A glutamate stands out among the largely hydrophobic side chains of this site on a bacterial NADH-quinone oxidoreductase subunit C. All structures and outcomes here come from a structural model, so they are plausible but untested predictions.

Target: MTLEDIFKKLKEKFQDGVLELKIPDEKYKGDAFIMIDAKKNHAVLKYLKEEASLLFDNLLCISGVDYKDYFSVVYHLHSYTHLHKVVIKVHLQERENPKLDSAFDLWKGANWLEREIFDILGIHFSNHPDLRRILLPDDWEGYPLRKDYKTQETWHGIKVGM

Starting binder, 67 residues: YENQIEFFKFLKSMARKKLEVLAENKEEGEKLFEKFVNEAEELIEKGKDPIFIAMAYIKFLREIQKN

Folding the sequences together gives this model.
């Protein structure tokens, strides 16, 4: 199934919940992706995993990015059965308490990937079974991958701000 | 993490994954990955707190998402 076929199928099922198919052109050189409304994200991901013609049963990666005006959460999915891939993007405009439903119930591999994003960006994943820091100490101040983050000089007397 | 080696192995696996999906220039991405690996190995050799390995990994993530 081509990316355009996948987009058409998602658009038919979710209509306004599927926002855009972005393909590389003269201005955009990144990977092709399908943009999803954050409120429908879990339902769309579930459909991608469970629909017989899709069967995205392999979560390759979840990444978080801070673009200053919004956060982006990016899913790279693969099907062992159909040998096709898709990139799903979701944007979150909230800065103080950005939030998205966890994908852990769909892919167990989402556990630590979502904890990483929470740890370094402060994006909360609702219904995650154990959402806590995985890289930095629990008492670390702030989220170091945010664009407005100030590097600490010391932590518990240890020099960390090199 | 009492075992810096196991923590580093975990982070190296994550860094490889992020390189594959985030790096626009694979050659530059590989150089950034090697820089992280070298920094982490030096930190382990010097007996530094595992937090420094985590910080090296976060630096790698910041740099690979640049541009």
């Amino acid at each position: 199934m081509t990316l355009e076929d996948i987009f058409k199928k998602l658009k038919e099922k979710f209509q306004d919940g599927v926002l855009e198919l972005k393909i590389p052109d003269e201005k955009y050189k990144g990977d092709a992706f399908i943009m999803i409304d954050a409120k429908k994200n879990h339902a769309v991901l579930k459909y991608l995993k469970e629909e017989a013609s899709l069967l995205f049963d392999n979560l390759l990666c979840i990444s978080g990015v801070d673009y200053k005006d919004y956060f982006s959460v990016v899913y790279h999915l693969h099907s062992y059965t159909h040998l096709h891939k898709v990139v799903i993007k979701v944007h979150l405009q909230e800065r103080e308490n950005p939030k998205l439903d966890s994908a852990f119930d769909l892919w167990k591999g989402a556990n630590w990937l979502e904890r990483e994003i929470f740890d370094i960006l402060g994006i909360h994943f609702s219904n995650h079974p154990d959402l806590r820091r995985i890289l930095l100490p629990d008492d670390w101040e702030g989220y170091p991958l945010r664009k407005d983050y100030k590097t600490q000089e010391t932590w518990h007397g240890i020099k960390v701000g090199m | 993490y009492e075992n810096q080696i196991e923590f580093f192995k975990f982070l190296k696996s994550m860094a490889r994954k992020k390189l594959e999906v985030l790096a626009e220039n694979k050659e530059e991405g590989e150089k950034l990955f090697e820089k992280f690996v070298n920094e982490a190995e030096e930190l382990i050799e010097k007996g530094k707190d595992p937090i420094f390995i985590a910080m090296a990994y976060i630096k790698f993530l910041r740099e690979i998402q640049k541009n």

That glutamate is target E116, met by binder K18 and Y57. The binder's helix 1 lies against target C61, S63, H76, W112 and L113, while helix 3 covers loops that include target L135, P144 and V160. Each variant is compared with its parent, the best design so far.

## Positions 49 and 57

Q: What does D49L+Y57P do?

A: It scores below the parent. Y57 hydrogen-bonds to target E116 and packs against L135; proline only grazes L135 and may also distort helix 3. Loop position 49 stays marginal, so Y57P is the likelier cause.

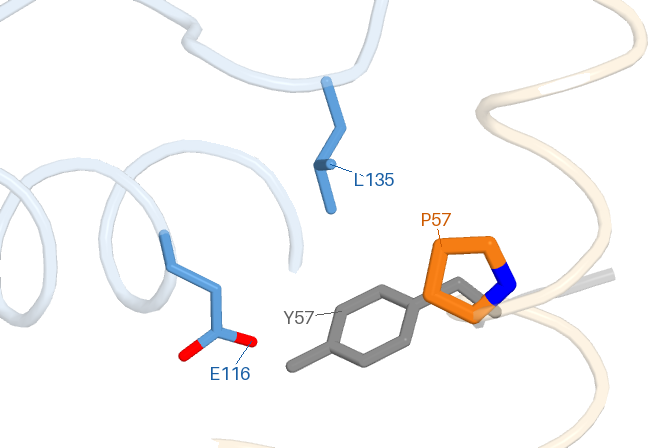
Y57P near target E116 and L135, with the old side chain gray, the new one orange and target residues blue. In every panel, a dashed line is a polar contact in that particular model; the text follows the consensus of the predictions, so the two can differ.

## Positions 22 and 52

Q: How does L22F+F52D fare?

A: It is predicted to be neutral, and the parent stays. F22 in helix 1 adds target V65 to its contact with S63, while D52 in helix 3 gives up packing on target I158, K159 and V160. The effects may cancel, or both may be small.

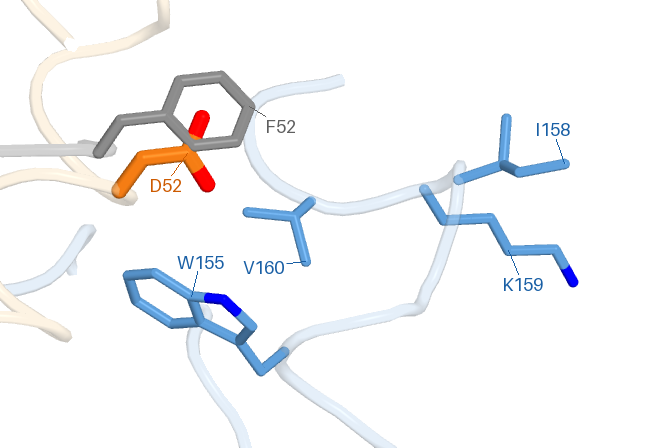
F52D with target W155, I158, K159 and V160.

## Positions 21 and 22

Q: What about V21T+L22M in helix 1?

A: Predicted affinity increases, and both edits are kept. T21 still rests on target C61 and H76, and M22 on S63, so the contacts do not explain the gain.

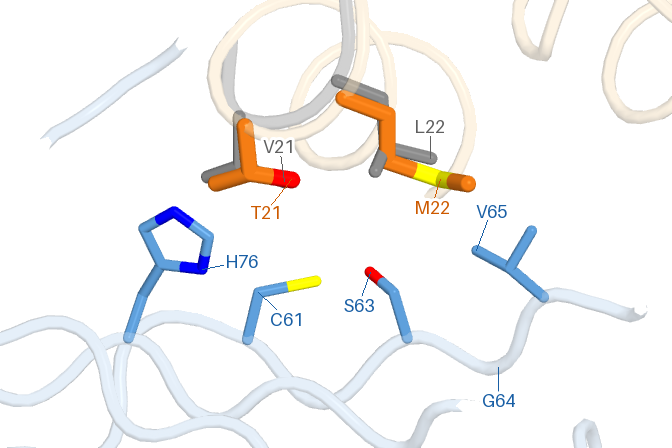
V21T+L22M with target C61, S63, G64, V65 and H76.

## Positions 39 and 52

Q: Does E39R+F52N matter?

A: It scores level with the parent and is dropped. Position 39 in helix 2 has no lasting target contact, and N52 only brushes target K159 and V160. The aromatic ring again appears dispensable.

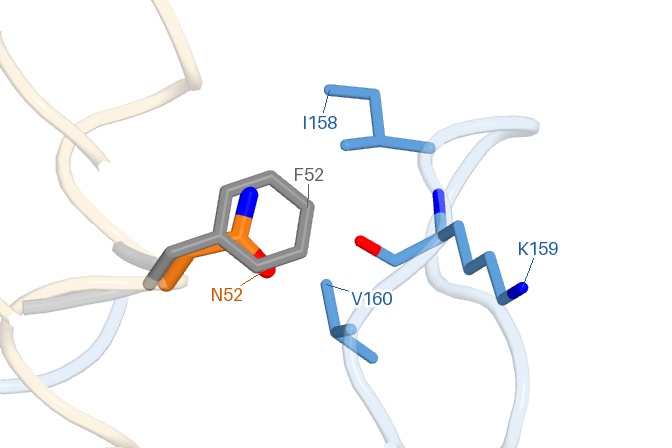
F52N beside target I158, K159 and V160.

## Positions 50 and 52

Q: And P50K+F52N?

A: This pair is predicted to be beneficial and is carried forward. N52 now hydrogen-bonds to the backbone of target K159. Position 50 makes no steady contact before or after, but replacing proline may change how the start of helix 3 sits.

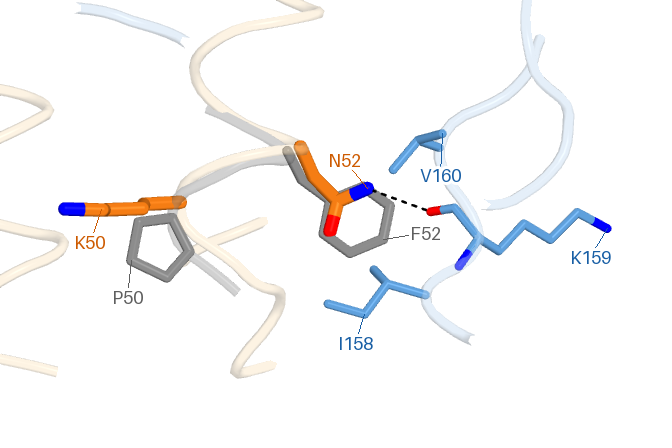
P50K+F52N near target I158, K159 and V160.

## Positions 54 and 59

Q: What follows from A54V+K59F in helix 3?

A: Predicted affinity decreases. V54 touches target L136 as well as L135, while F59 loses lysine's faint contact with target M162. Binder F10 leaves target I134 and M14 leaves E116, suggesting that added bulk shifts helix 1.

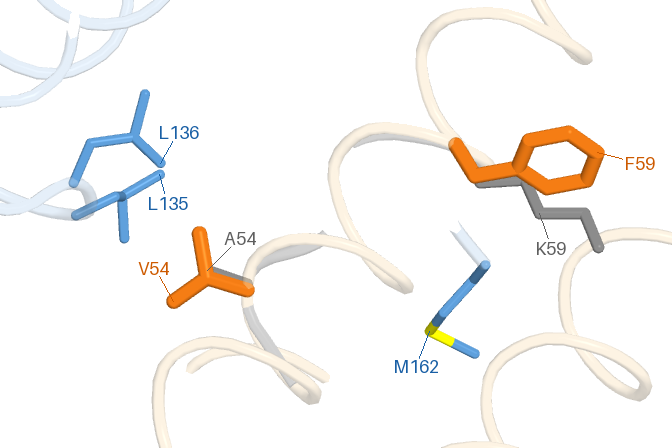
A54V+K59F with target L135, L136 and M162.

## Positions 59 and 61

Q: How does K59V+L61W in helix 3 compare?

A: It is a poorer predicted binder. V59 packs on target M162, and W61 extends beyond target L145 to E116 and I120. However, binder K18 and T21 lose target C61, and K18 loses its hydrogen bond to target I62. The indole may crowd them out.

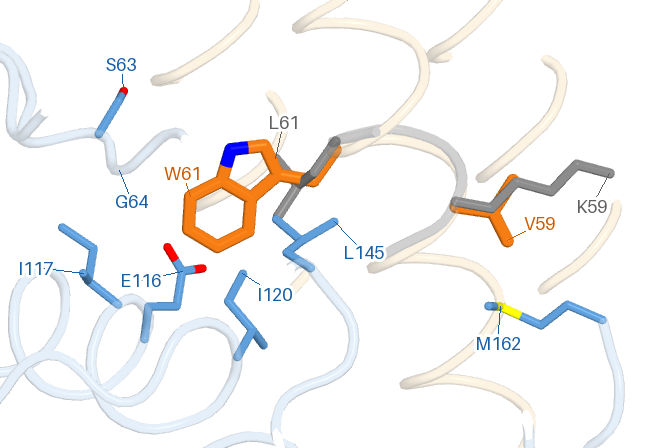
K59V+L61W among target S63, G64, E116, I117, I120, L145 and M162.

## Positions 49 and 59

Q: What does D49S+K59Q bring?

A: It is predicted to improve binding and becomes the parent. S49 touches target I158 less than aspartate did, and Q59 has no steady partner. Both edits replace a charge with a neutral polar group, but the contacts leave the gain unexplained.

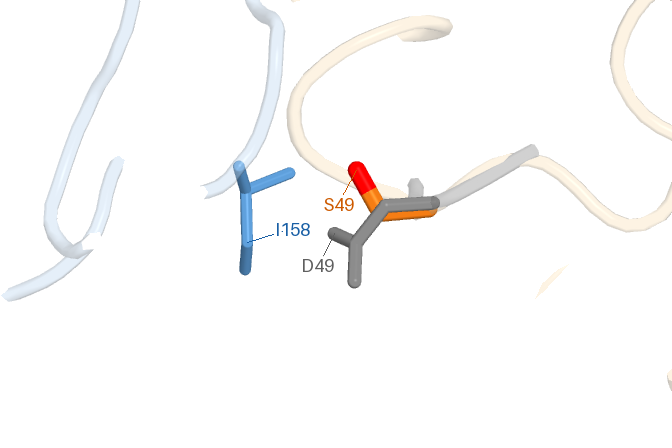
D49S beside target I158.

## Positions 21 and 55

Q: Where does T21A+M55Y land?

A: It scores below the parent. A21 preserves threonine's contacts with target C61 and H76. In helix 3, Y55 turns methionine's glancing contacts into packing on target W140, T151, V160 and G161, with a hydrogen bond to Y149. Binder K18 loses a hydrogen bond to target S63, which may offset these gains.

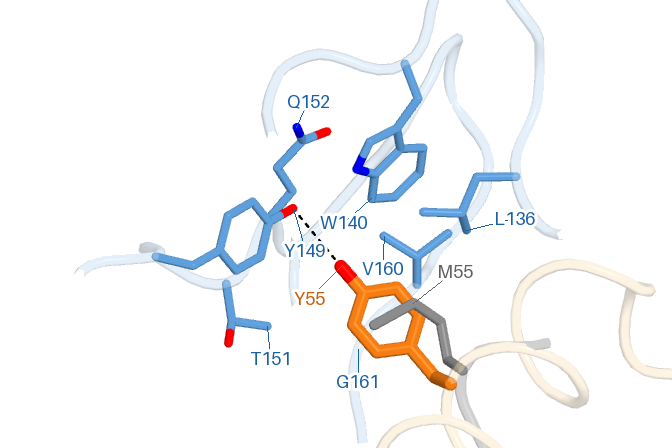
M55Y with target L136, W140, Y149, T151, Q152, V160 and G161.

## Positions 54 and 65

Q: What happens with A54L+Q65H?

A: It is predicted to be strongly deleterious. L54 adds target L136, as valine did. H65, late in helix 3, keeps target V65 but loses glutamine's hydrogen bond to the G64 backbone. Helix 1 again sheds contacts, now with target I134, L113 and S63, suggesting little room at position 54.

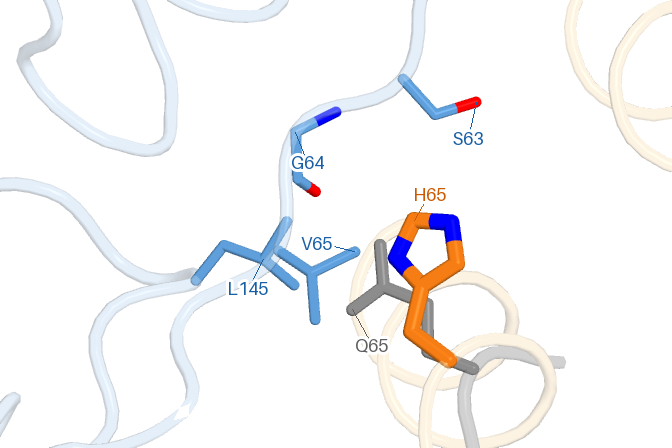
Q65H near target S63, G64, V65 and L145.

## Positions 7 and 57

Q: What is the effect of F7L+Y57N?

A: Predicted affinity falls sharply, and the binder cannot be placed reliably. In the parent, F7 of helix 1 and Y57 both pack on target L135, and Y57 bonds to E116. Shrinking both rings probably removes too much support.

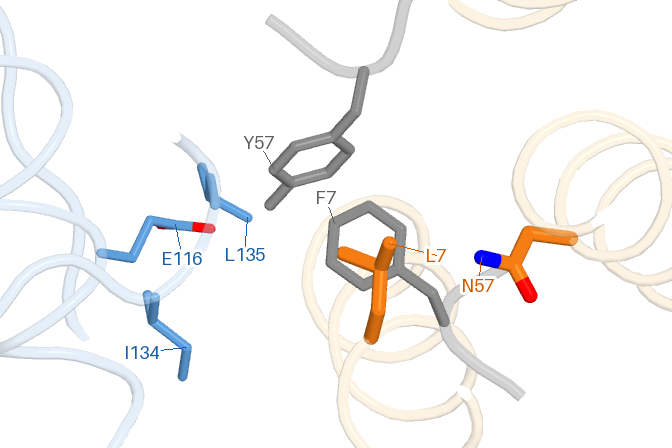
F7L+Y57N laid onto the parent's pose, with target E116, I134 and L135.

## Positions 7 and 18

Q: How about F7E+K18Y?

A: It scores far below the parent. E7 puts a charge near hydrophobic target L135 and hardly reaches it. K18 packs on target C61, hydrogen-bonds to I62 and S63, and forms a salt bridge with E116; tyrosine merely rests on S63. Either loss could be costly.

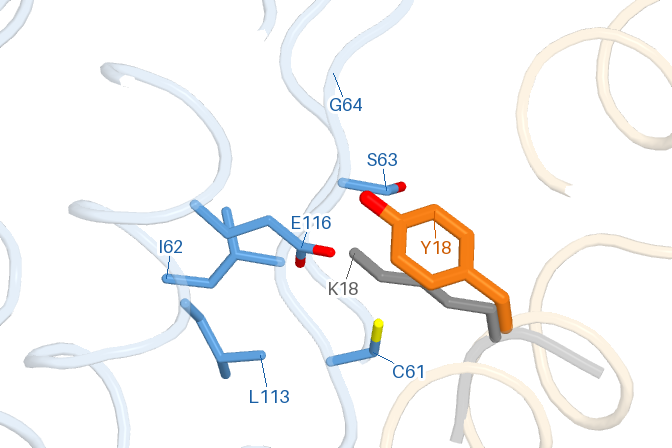
K18Y with target C61, I62, S63, G64, L113 and E116.

## Positions 18 and 65

Q: What comes of K18A+Q65I?

A: It is predicted to impair binding severely. A18 makes none of lysine's contacts. I65 keeps target V65 and trades the G64 hydrogen bond for packing on L145. K18 is the edited residue shared with the previous variant, which suggests that its polar network matters.

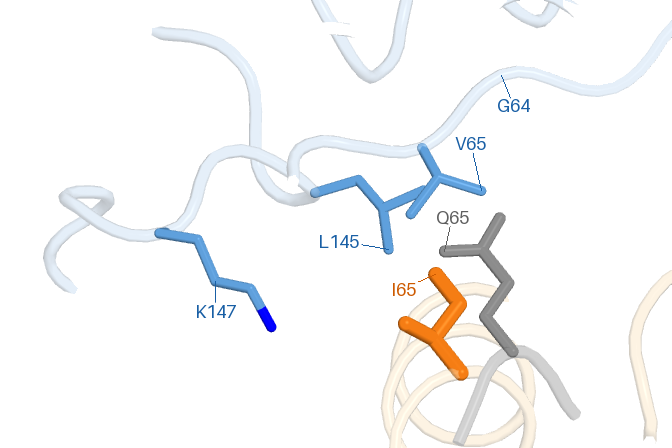
Q65I with target G64, V65, L145 and K147.

## Positions 14 and 65

Q: What does M14R+Q65Y change?

A: It is a better predicted binder, and both edits are kept. R14 in helix 1 retains methionine's packing on target L113 and forms a salt bridge with E116. Y65 gives up the G64 bond but spreads its ring over target S63, V65 and L145. Binder M22 also gains target V74, and N67 gains K147. Either edit could be responsible.

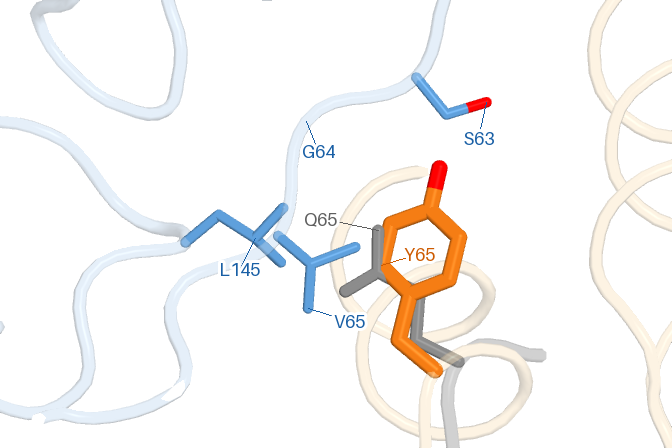
Q65Y against target S63, G64, V65 and L145.

## Positions 14 and 51

Q: Does R14F+I51L make a difference?

A: Predicted affinity is essentially unchanged, so the parent stays. F14 packs on target W112, L113 and E116, perhaps compensating for the lost salt bridge. L51 in helix 3 meets target P137, W140, W155 and V160, just as isoleucine does.

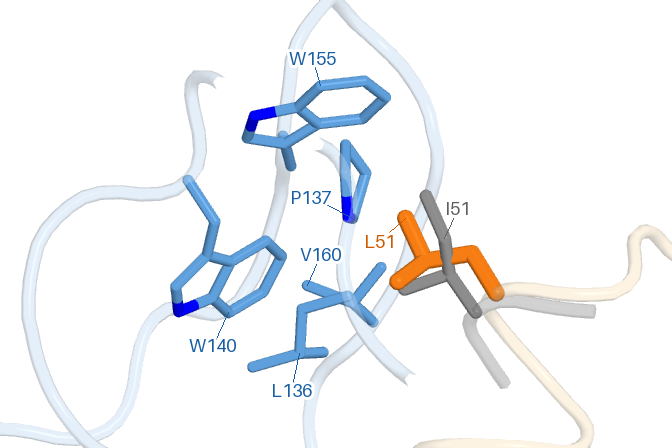
I51L among target L136, P137, W140, W155 and V160.

## Positions 58 and 65

Q: How does I58Y+Y65F perform?

A: It is a much poorer predicted binder. I58 in helix 3 fits against target I120 and P144; tyrosine also reaches L135, L136 and L145 and hydrogen-bonds to D119. F65 loses target S63, binder I51 loses target W140, and N67 loses K147. The larger ring at 58 may displace the helix, though the missing hydroxyl at 65 could contribute.

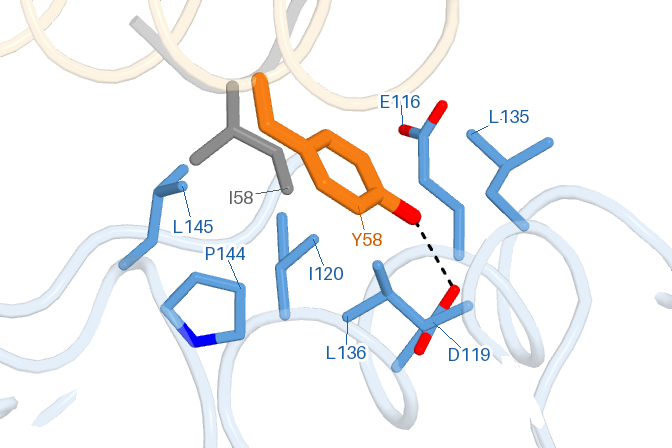
I58Y with target E116, D119, I120, L135, L136, P144 and L145.

## What the target wants

The best design is M14R+V21T+L22M+D49S+P50K+F52N+K59Q+Q65Y. It scores far above the start, with a confidently modelled interface.

Final binder: YENQIEFFKFLKSRARKKLETMAENKEEGEKLFEKFVNEAEELIEKGKSKINIAMAYIQFLREIYKN

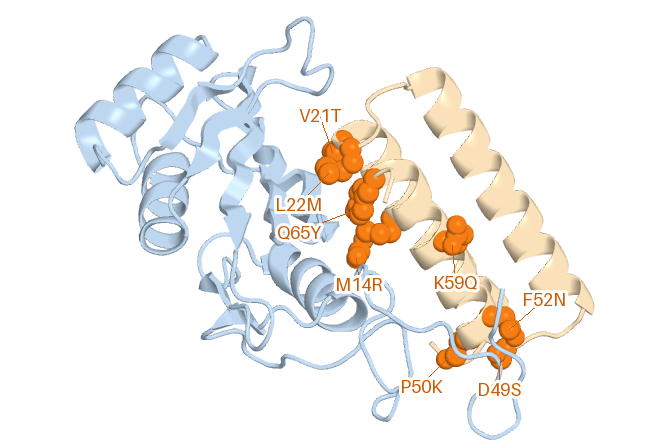
The final complex, with the target pale blue, the binder pale orange and side chains that differ from the start as orange spheres.

Because edits come in pairs, preferences at single positions are inferences. The predictions favor surrounding target E116 with binder K18, which also bonds to target I62 and S63, and Y57, which joins F7 and a small A54 on target L135. Binder position 14 accepts arginine or phenylalanine against target L113.

Along the strands, they favor binder T21 and M22 by target C61, H76 and S63, and Y65 across target S63, V65 and L145. Binder position 51 suits isoleucine or leucine against target W140 and W155, and I58 suits target I120 and P144. Peripheral binder positions 49, 52 and 59 can be polar.

The predictions argue against replacing binder F7, K18 or Y57, and against extra bulk at 54, 55, 58 or 61, where new contacts come with losses elsewhere in the interface.